Interviewer: How does a small binder hold on to a helical surface where greasy side chains lie among charged ones? That is the problem at this site on Skp from Shimia, a periplasmic chaperone for outer membrane proteins.

The target sequence is: MGRLLKALTLVLAGIAGTASAQDVQGTLAPVLVVESERMFSESLFGQRVAVELARLQAELVAQNAEMETSLTEEERELTEKRKTMAAEEFSALAREFDERVSRIRREQDAKFSEINELSEREQAVFIQAARPILFALMQETGAGVILERRTVLLSNDSVDITDEAIRRLNETLGEGRAIPAPQD

The starting minibinder is: MLPGLVYRAFSGFYQRVLRPVREQLKRFLGSGKVRAEVRAAMEEALRAYEKLQERAEELMREVREAEEQ

Structure prediction before any mutation:
Amino acid sequence: MGRLLKALTLVLAGIAGTASAQDVQGTLAPVLVVESERMFSESLFGQRVAVELARLQAELVAQNAEMETSLTEEERELTEKRKTMAAEEFSALAREFDERVSRIRREQDAKFSEINELSEREQAVFIQAARPILFALMQETGAGVILERRTVLLSNDSVDITDEAIRRLNETLGEGRAIPAPQD
Amino acid sequence: MLPGLVYRAFSGFYQRVLRPVREQLKRFLGSGKVRAEVRAAMEEALRAYEKLQERAEELMREVREAEEQ
């Protein structure tokens, strides 16, 4: 019982290991498979973009933490002054403080939007570089379609073009251009 | 009006920004073929994110306690 199961496992592993190049060339030309998330995350371009976005996001987080700390102290001080102010005078100061907090929040939201817009532009650059690579791989193999790996129940390694696409992307796009920091 | 105004103004930002960023960083780090220098930079960013989240949770407790008094 267990020896038959082990034999089947070894045969499947051996076939997968040796079939990749020949299956692409000979019998599986109509369909290719790609893991697009890996194309981005493992490429030089994707790693550069991810690091720069992480840096910009961390800077925004640090700014937000500093502003929150400073505004919390001011909120405490104004609350203490309430004990010795006329109600109308306190109300005016509270309104002015509320307006400043709202303005700061809007400014922080705008900075986040700028980072998202930059991410969208970098994704567009990636897609523009990736598309001709994928088309070339389709033509070289005779494939009519490339499927996203996560939508495929089962596929041979021989039709998976992810590693080759990453290699070509690194050759043609490299790291690309550095992302400028958002301005204050 | 004033106790917790600042926390309430910033709490939505933490959920809209910090959570997606943490998820993105964790997914990228889980890819397995990340260069060592890239991994180090992203892990540093993740630690900064987690520290800010801990501070936000502490502030929420302080606001809740103040409202109960």

Designer: It has to cover nonpolar surface while leaving charged groups access to water or a partner. All structures and effects on binding here are computed, so they are plausible guesses rather than measurements.

Interviewer: What happens with V6Y+F28S in the binder's first helix?

Designer: Predicted binding is far weaker than at the start. V6 rests against target E68, L71, E75 and F97, while F28 covers target S41, Q47 and A50. The candidate has no reliable placement on Skp. Tyrosine may crowd one site and serine leave the other bare, but their effects can't be separated.

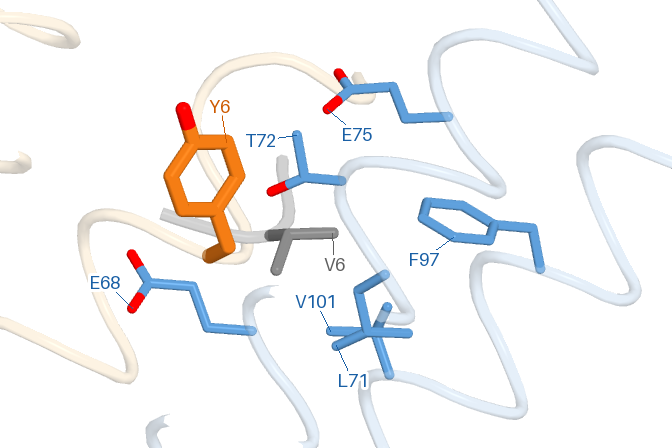
Binder V6Y is shown with the old side chain gray, the new one orange, and target residues including L71, E75 and F97 blue. The close-ups each come from a single predicted structure, whose polar contacts are dashed; the text counts only contacts that most of the models share.

Interviewer: And F13Q, in the same helix?

Designer: It is predicted to destabilize the complex. F13 lies against target L60 and N64, and with glutamine the binding arrangement becomes uncertain. A polar amide is probably a poor substitute for a broad ring beside leucine.

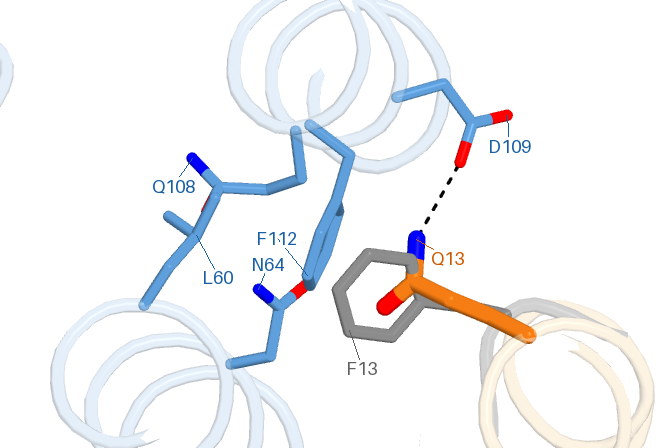
Binder F13Q is shown with target L60, N64 and F112.

Interviewer: What about Y14L, next door?

Designer: Predicted binding is weaker. Y14 both leans on target E68 and hydrogen-bonds to it. Leucine has no hydroxyl to offer a carboxylate, which may explain why this candidate can't be placed with confidence.

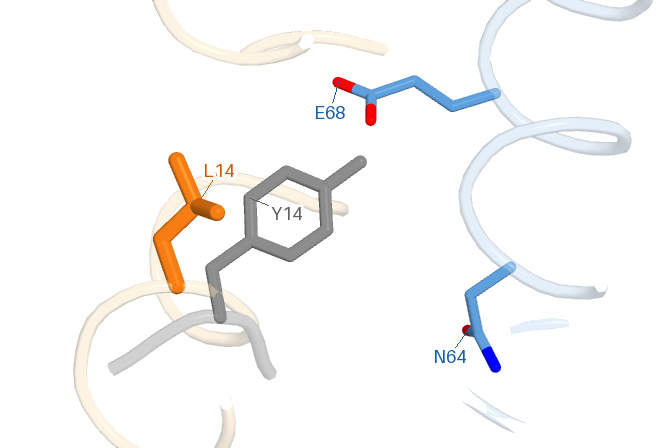
Binder Y14L appears beside target N64 and E68.

Interviewer: How does V6A+A9V fare?

Designer: The pair is predicted to destabilize the complex, and the new contacts are uncertain. Alanine may underfill V6's place near target L71 and F97, while valine adds bulk where A9 only grazes target V101 and R105. Either replacement could be responsible.

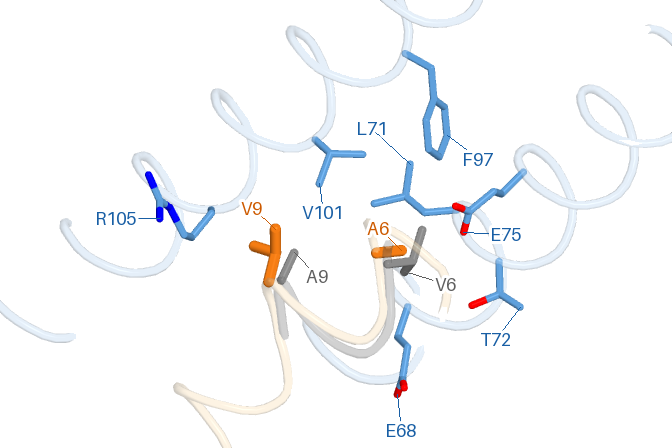
Binder V6A+A9V is shown with target L71, F97, V101 and R105.

Interviewer: What does F13N do?

Designer: It gives weaker predicted binding, so the starting design stays. Asparagine is polar and shorter than glutamine, and presumably can't reproduce the ring's coverage of target L60 and N64. No dependable bound structure emerges.

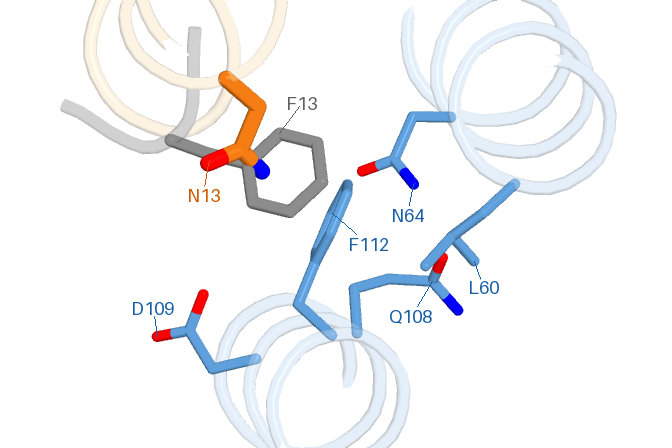
Target L60, N64 and F112 are drawn around binder F13N.

Interviewer: And A41K, in the second helix?

Designer: That is predicted to stabilize the complex, and it becomes the best design so far. A41 hardly reaches target V51, whereas lysine lies against it, probably using the hydrocarbon stretch below its charged tip. Elsewhere, binder S31 gains a hydrogen bond to target S41 and binder K33 loses its salt bridge to target D163, so the effect may not be purely local.

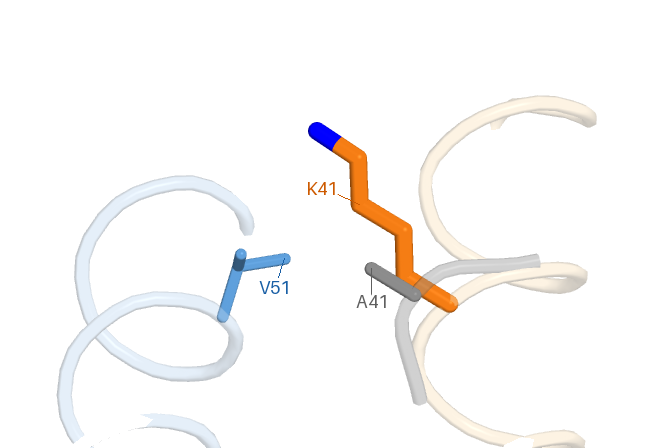
Binder A41K is shown beside target V51.

Interviewer: With K41 in place, what about L5H?

Designer: Predicted binding is essentially unchanged, and leucine stays. At this spot, the start of the first helix, both residues touch target D98 and make a backbone hydrogen bond to target E75. Such a bond needs no particular side chain, which may explain the tolerance. Binder M1 also picks up contact with target D98.

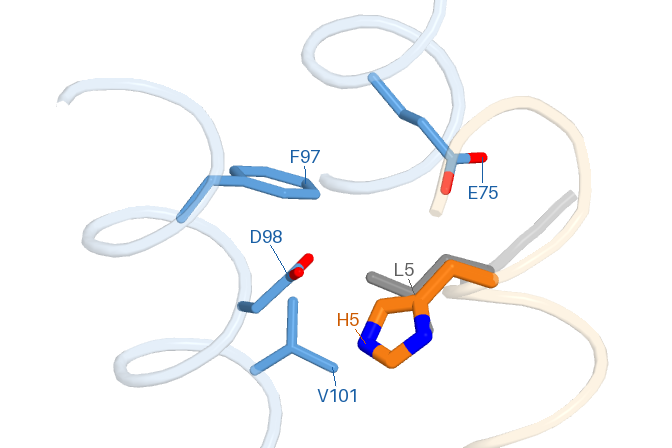
Binder L5H appears with target E75, F97 and D98.

Interviewer: What comes of F13T+G32S?

Designer: Predicted binding is weaker than for the best design so far, with no trustworthy placement. In that design F13 touches target L60, L60's neighbor along the helix face N64, and R105, a span threonine probably can't cover. But G32, in the loop, brushes target S41 and E42, and losing glycine's flexibility could matter too.

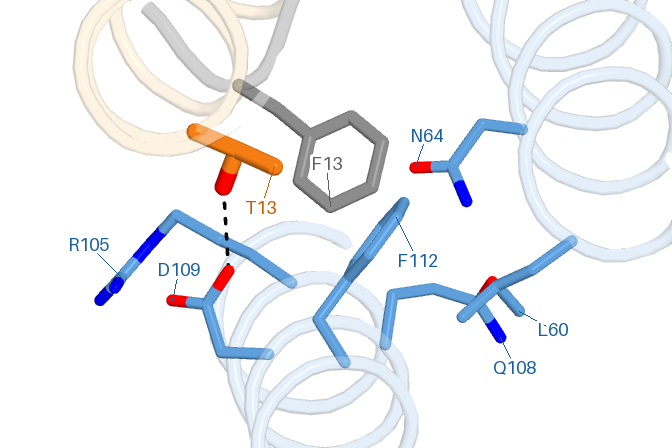
Binder F13T is shown with target L60, N64 and R105.

Interviewer: How about L5R?

Designer: It leaves predicted binding about level and isn't kept. Arginine preserves the backbone bond to target E75 and the contact with target D98, adding a salt bridge to that aspartate. Binder M1 gains contact with target F97, but binder L18 loses target V61. These changes may offset each other.

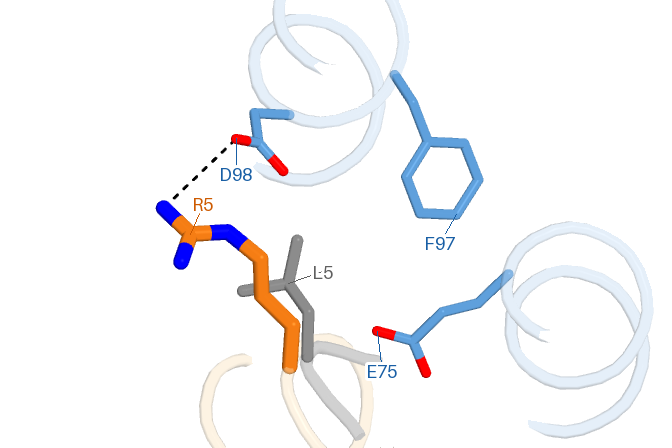
Target E75, F97 and D98 are drawn near binder L5R.

Interviewer: And F13R?

Designer: It is predicted to destabilize the complex greatly, leaving the bound arrangement unresolved. A positive charge replaces the ring beside target L60, N64 and R105. Lost nonpolar packing could explain all the replacements tried here, and repulsion from target R105 may add to arginine's cost.

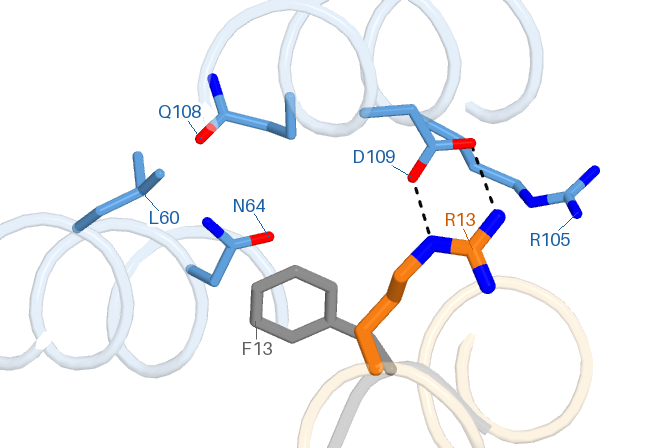
Binder F13R appears with target L60, N64, R105 and D109.

Interviewer: What happens with M42L+A56S, both in the second helix?

Designer: Predicted binding is stronger, and both join K41 in the best design so far. M42 touches target A50, V51 and A54; leucine keeps A50 and V51, while binder F28 gains target F40 and G46. Perhaps the more compact leucine lets that ring settle closer. Binder position 56 has no lasting target contact before or after, but neither replacement is tested alone.

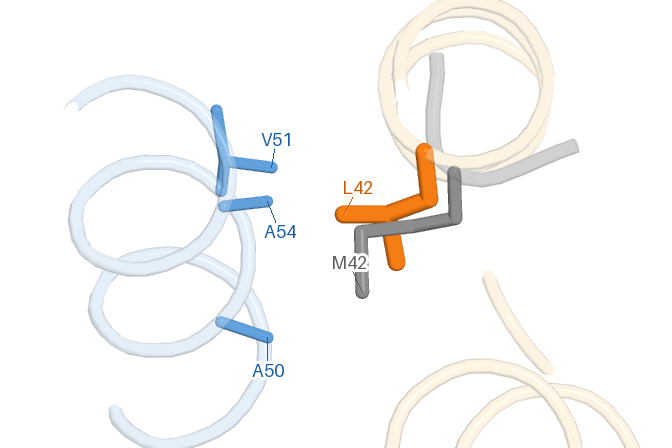
Binder M42L is shown with target A50, V51 and A54.

Interviewer: What about V34A+L52Q?

Designer: Predicted binding is much weaker. In the loop, V34 skims target S41 and Q47, and alanine skims only Q47. In the second helix, glutamine still touches target V61 as L52 does, though an amide probably suits valine less well. Binder F28 also loses target F40 and G46, and binder S31 loses its hydrogen bond to target S41. Either replacement might have shifted the fit.

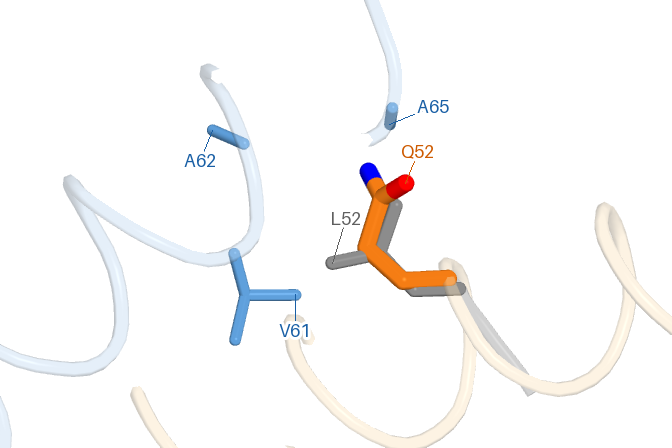
Binder L52Q appears beside target V61, A62 and A65.

Interviewer: How does the charge reversal K33E fare?

Designer: It makes little difference to predicted binding, so lysine stays. This loop position keeps its backbone hydrogen bond to target E42, but loses its packing there and its backbone bond to target Q47. Binder V34 gains contact with Q47, while binder K41 loses target V51. The contacts don't clearly explain the even result.

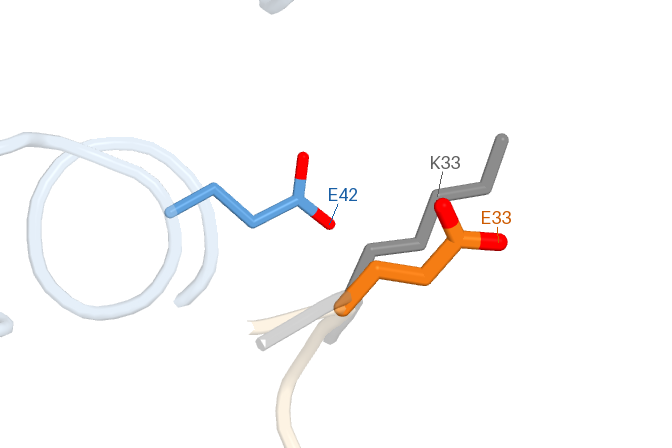
Binder K33E is shown with target E42.

Interviewer: And L5R+R35I?

Designer: This candidate is predicted to destabilize the complex severely, and its position on Skp is uncertain. Beforehand, L5 bonds to target E75 through its backbone and touches target F97, while R35 in the loop hydrogen-bonds to target Q47 through both backbone and side chain. Isoleucine's side chain can't do that. Since L5R alone is neutral in an earlier design, R35I is the likelier cause.

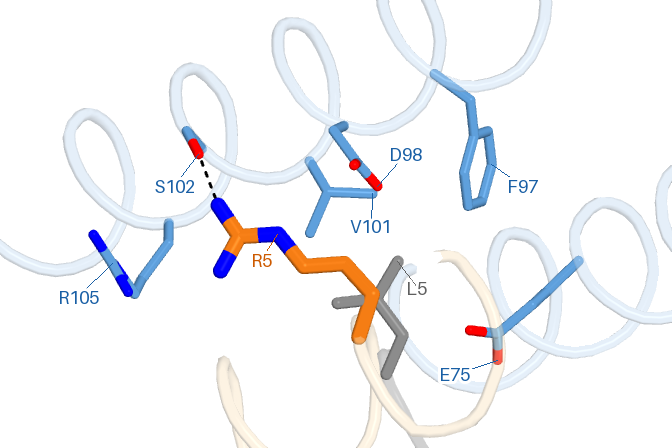
Binder L5R is drawn among target E75, F97, D98 and R105.

Interviewer: What does L5R+Y7A+L59R+E68R do to the binder?

Designer: Together they are predicted to stabilize the complex, and all are kept. R5 retains the backbone bond to target E75 and trades contact with target F97 for packing and a salt bridge with target D98. In the second helix, R59 keeps leucine's contact with target E68 and adds a salt bridge to it. Binder position 7 only brushes that glutamate as either tyrosine or alanine, and the binder's own position 68 has no steady contact either way. Pairing arginines with acidic residues plausibly helps, but no single replacement can take the credit.

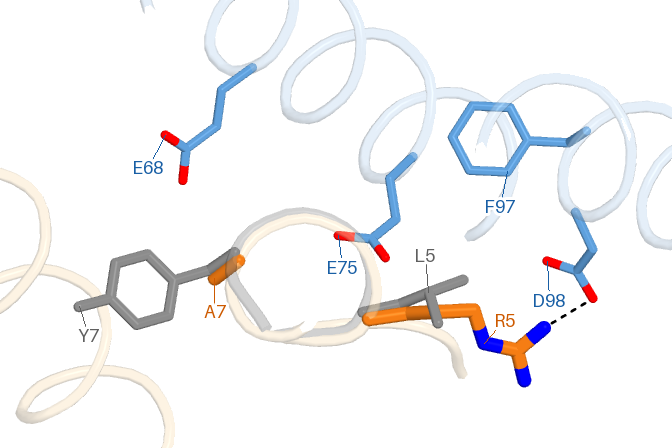
Binder L5R+Y7A is shown with target E68, E75, F97 and D98.

Interviewer: Which design is best overall?

Designer: The one carrying L5R+Y7A+A41K+M42L+A56S+L59R+E68R. Its predicted binding is far stronger than the starting design's, and its interface is modelled with confidence.

Its sequence is: MLPGRVARAFSGFYQRVLRPVREQLKRFLGSGKVRAEVRAKLEEALRAYEKLQERSEERMREVREAERQ

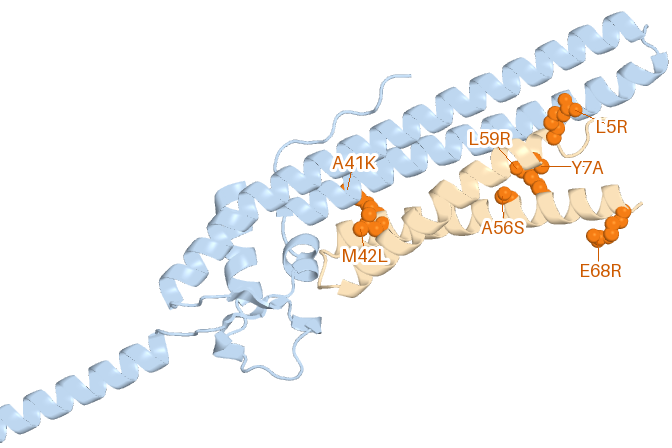
The whole final complex is shown with the target pale blue, the binder pale orange, and side chains that differ from the start as orange spheres.

Interviewer: So what does this target want from a binder?

Designer: The predictions favor a long nonpolar face with polar partners along its edge. On the first helix, binder V6 and F10 cover the area around target L71, F13 supplies a ring for target L60, N64 and R105, and F28 sits by target F40 and A50. On the second, binder V38 and L42 offer aliphatic side chains to target V51, as L52 does to target V61.

Around that face, they favor hydrogen bonds from binder Y14 to target E68 and from binder R35 to target Q47, with arginines at binder positions 5, 16 and 59 facing target D98, D109 and E68 respectively. An added salt bridge alone need not strengthen predicted binding.

They argue against polar or charged replacements for binder F13 and against leucine at position 14. Less certainly, since those replacements come in pairs, they also discourage resizing binder V6, shrinking F28 or V34, making L52 polar, or putting isoleucine at position 35.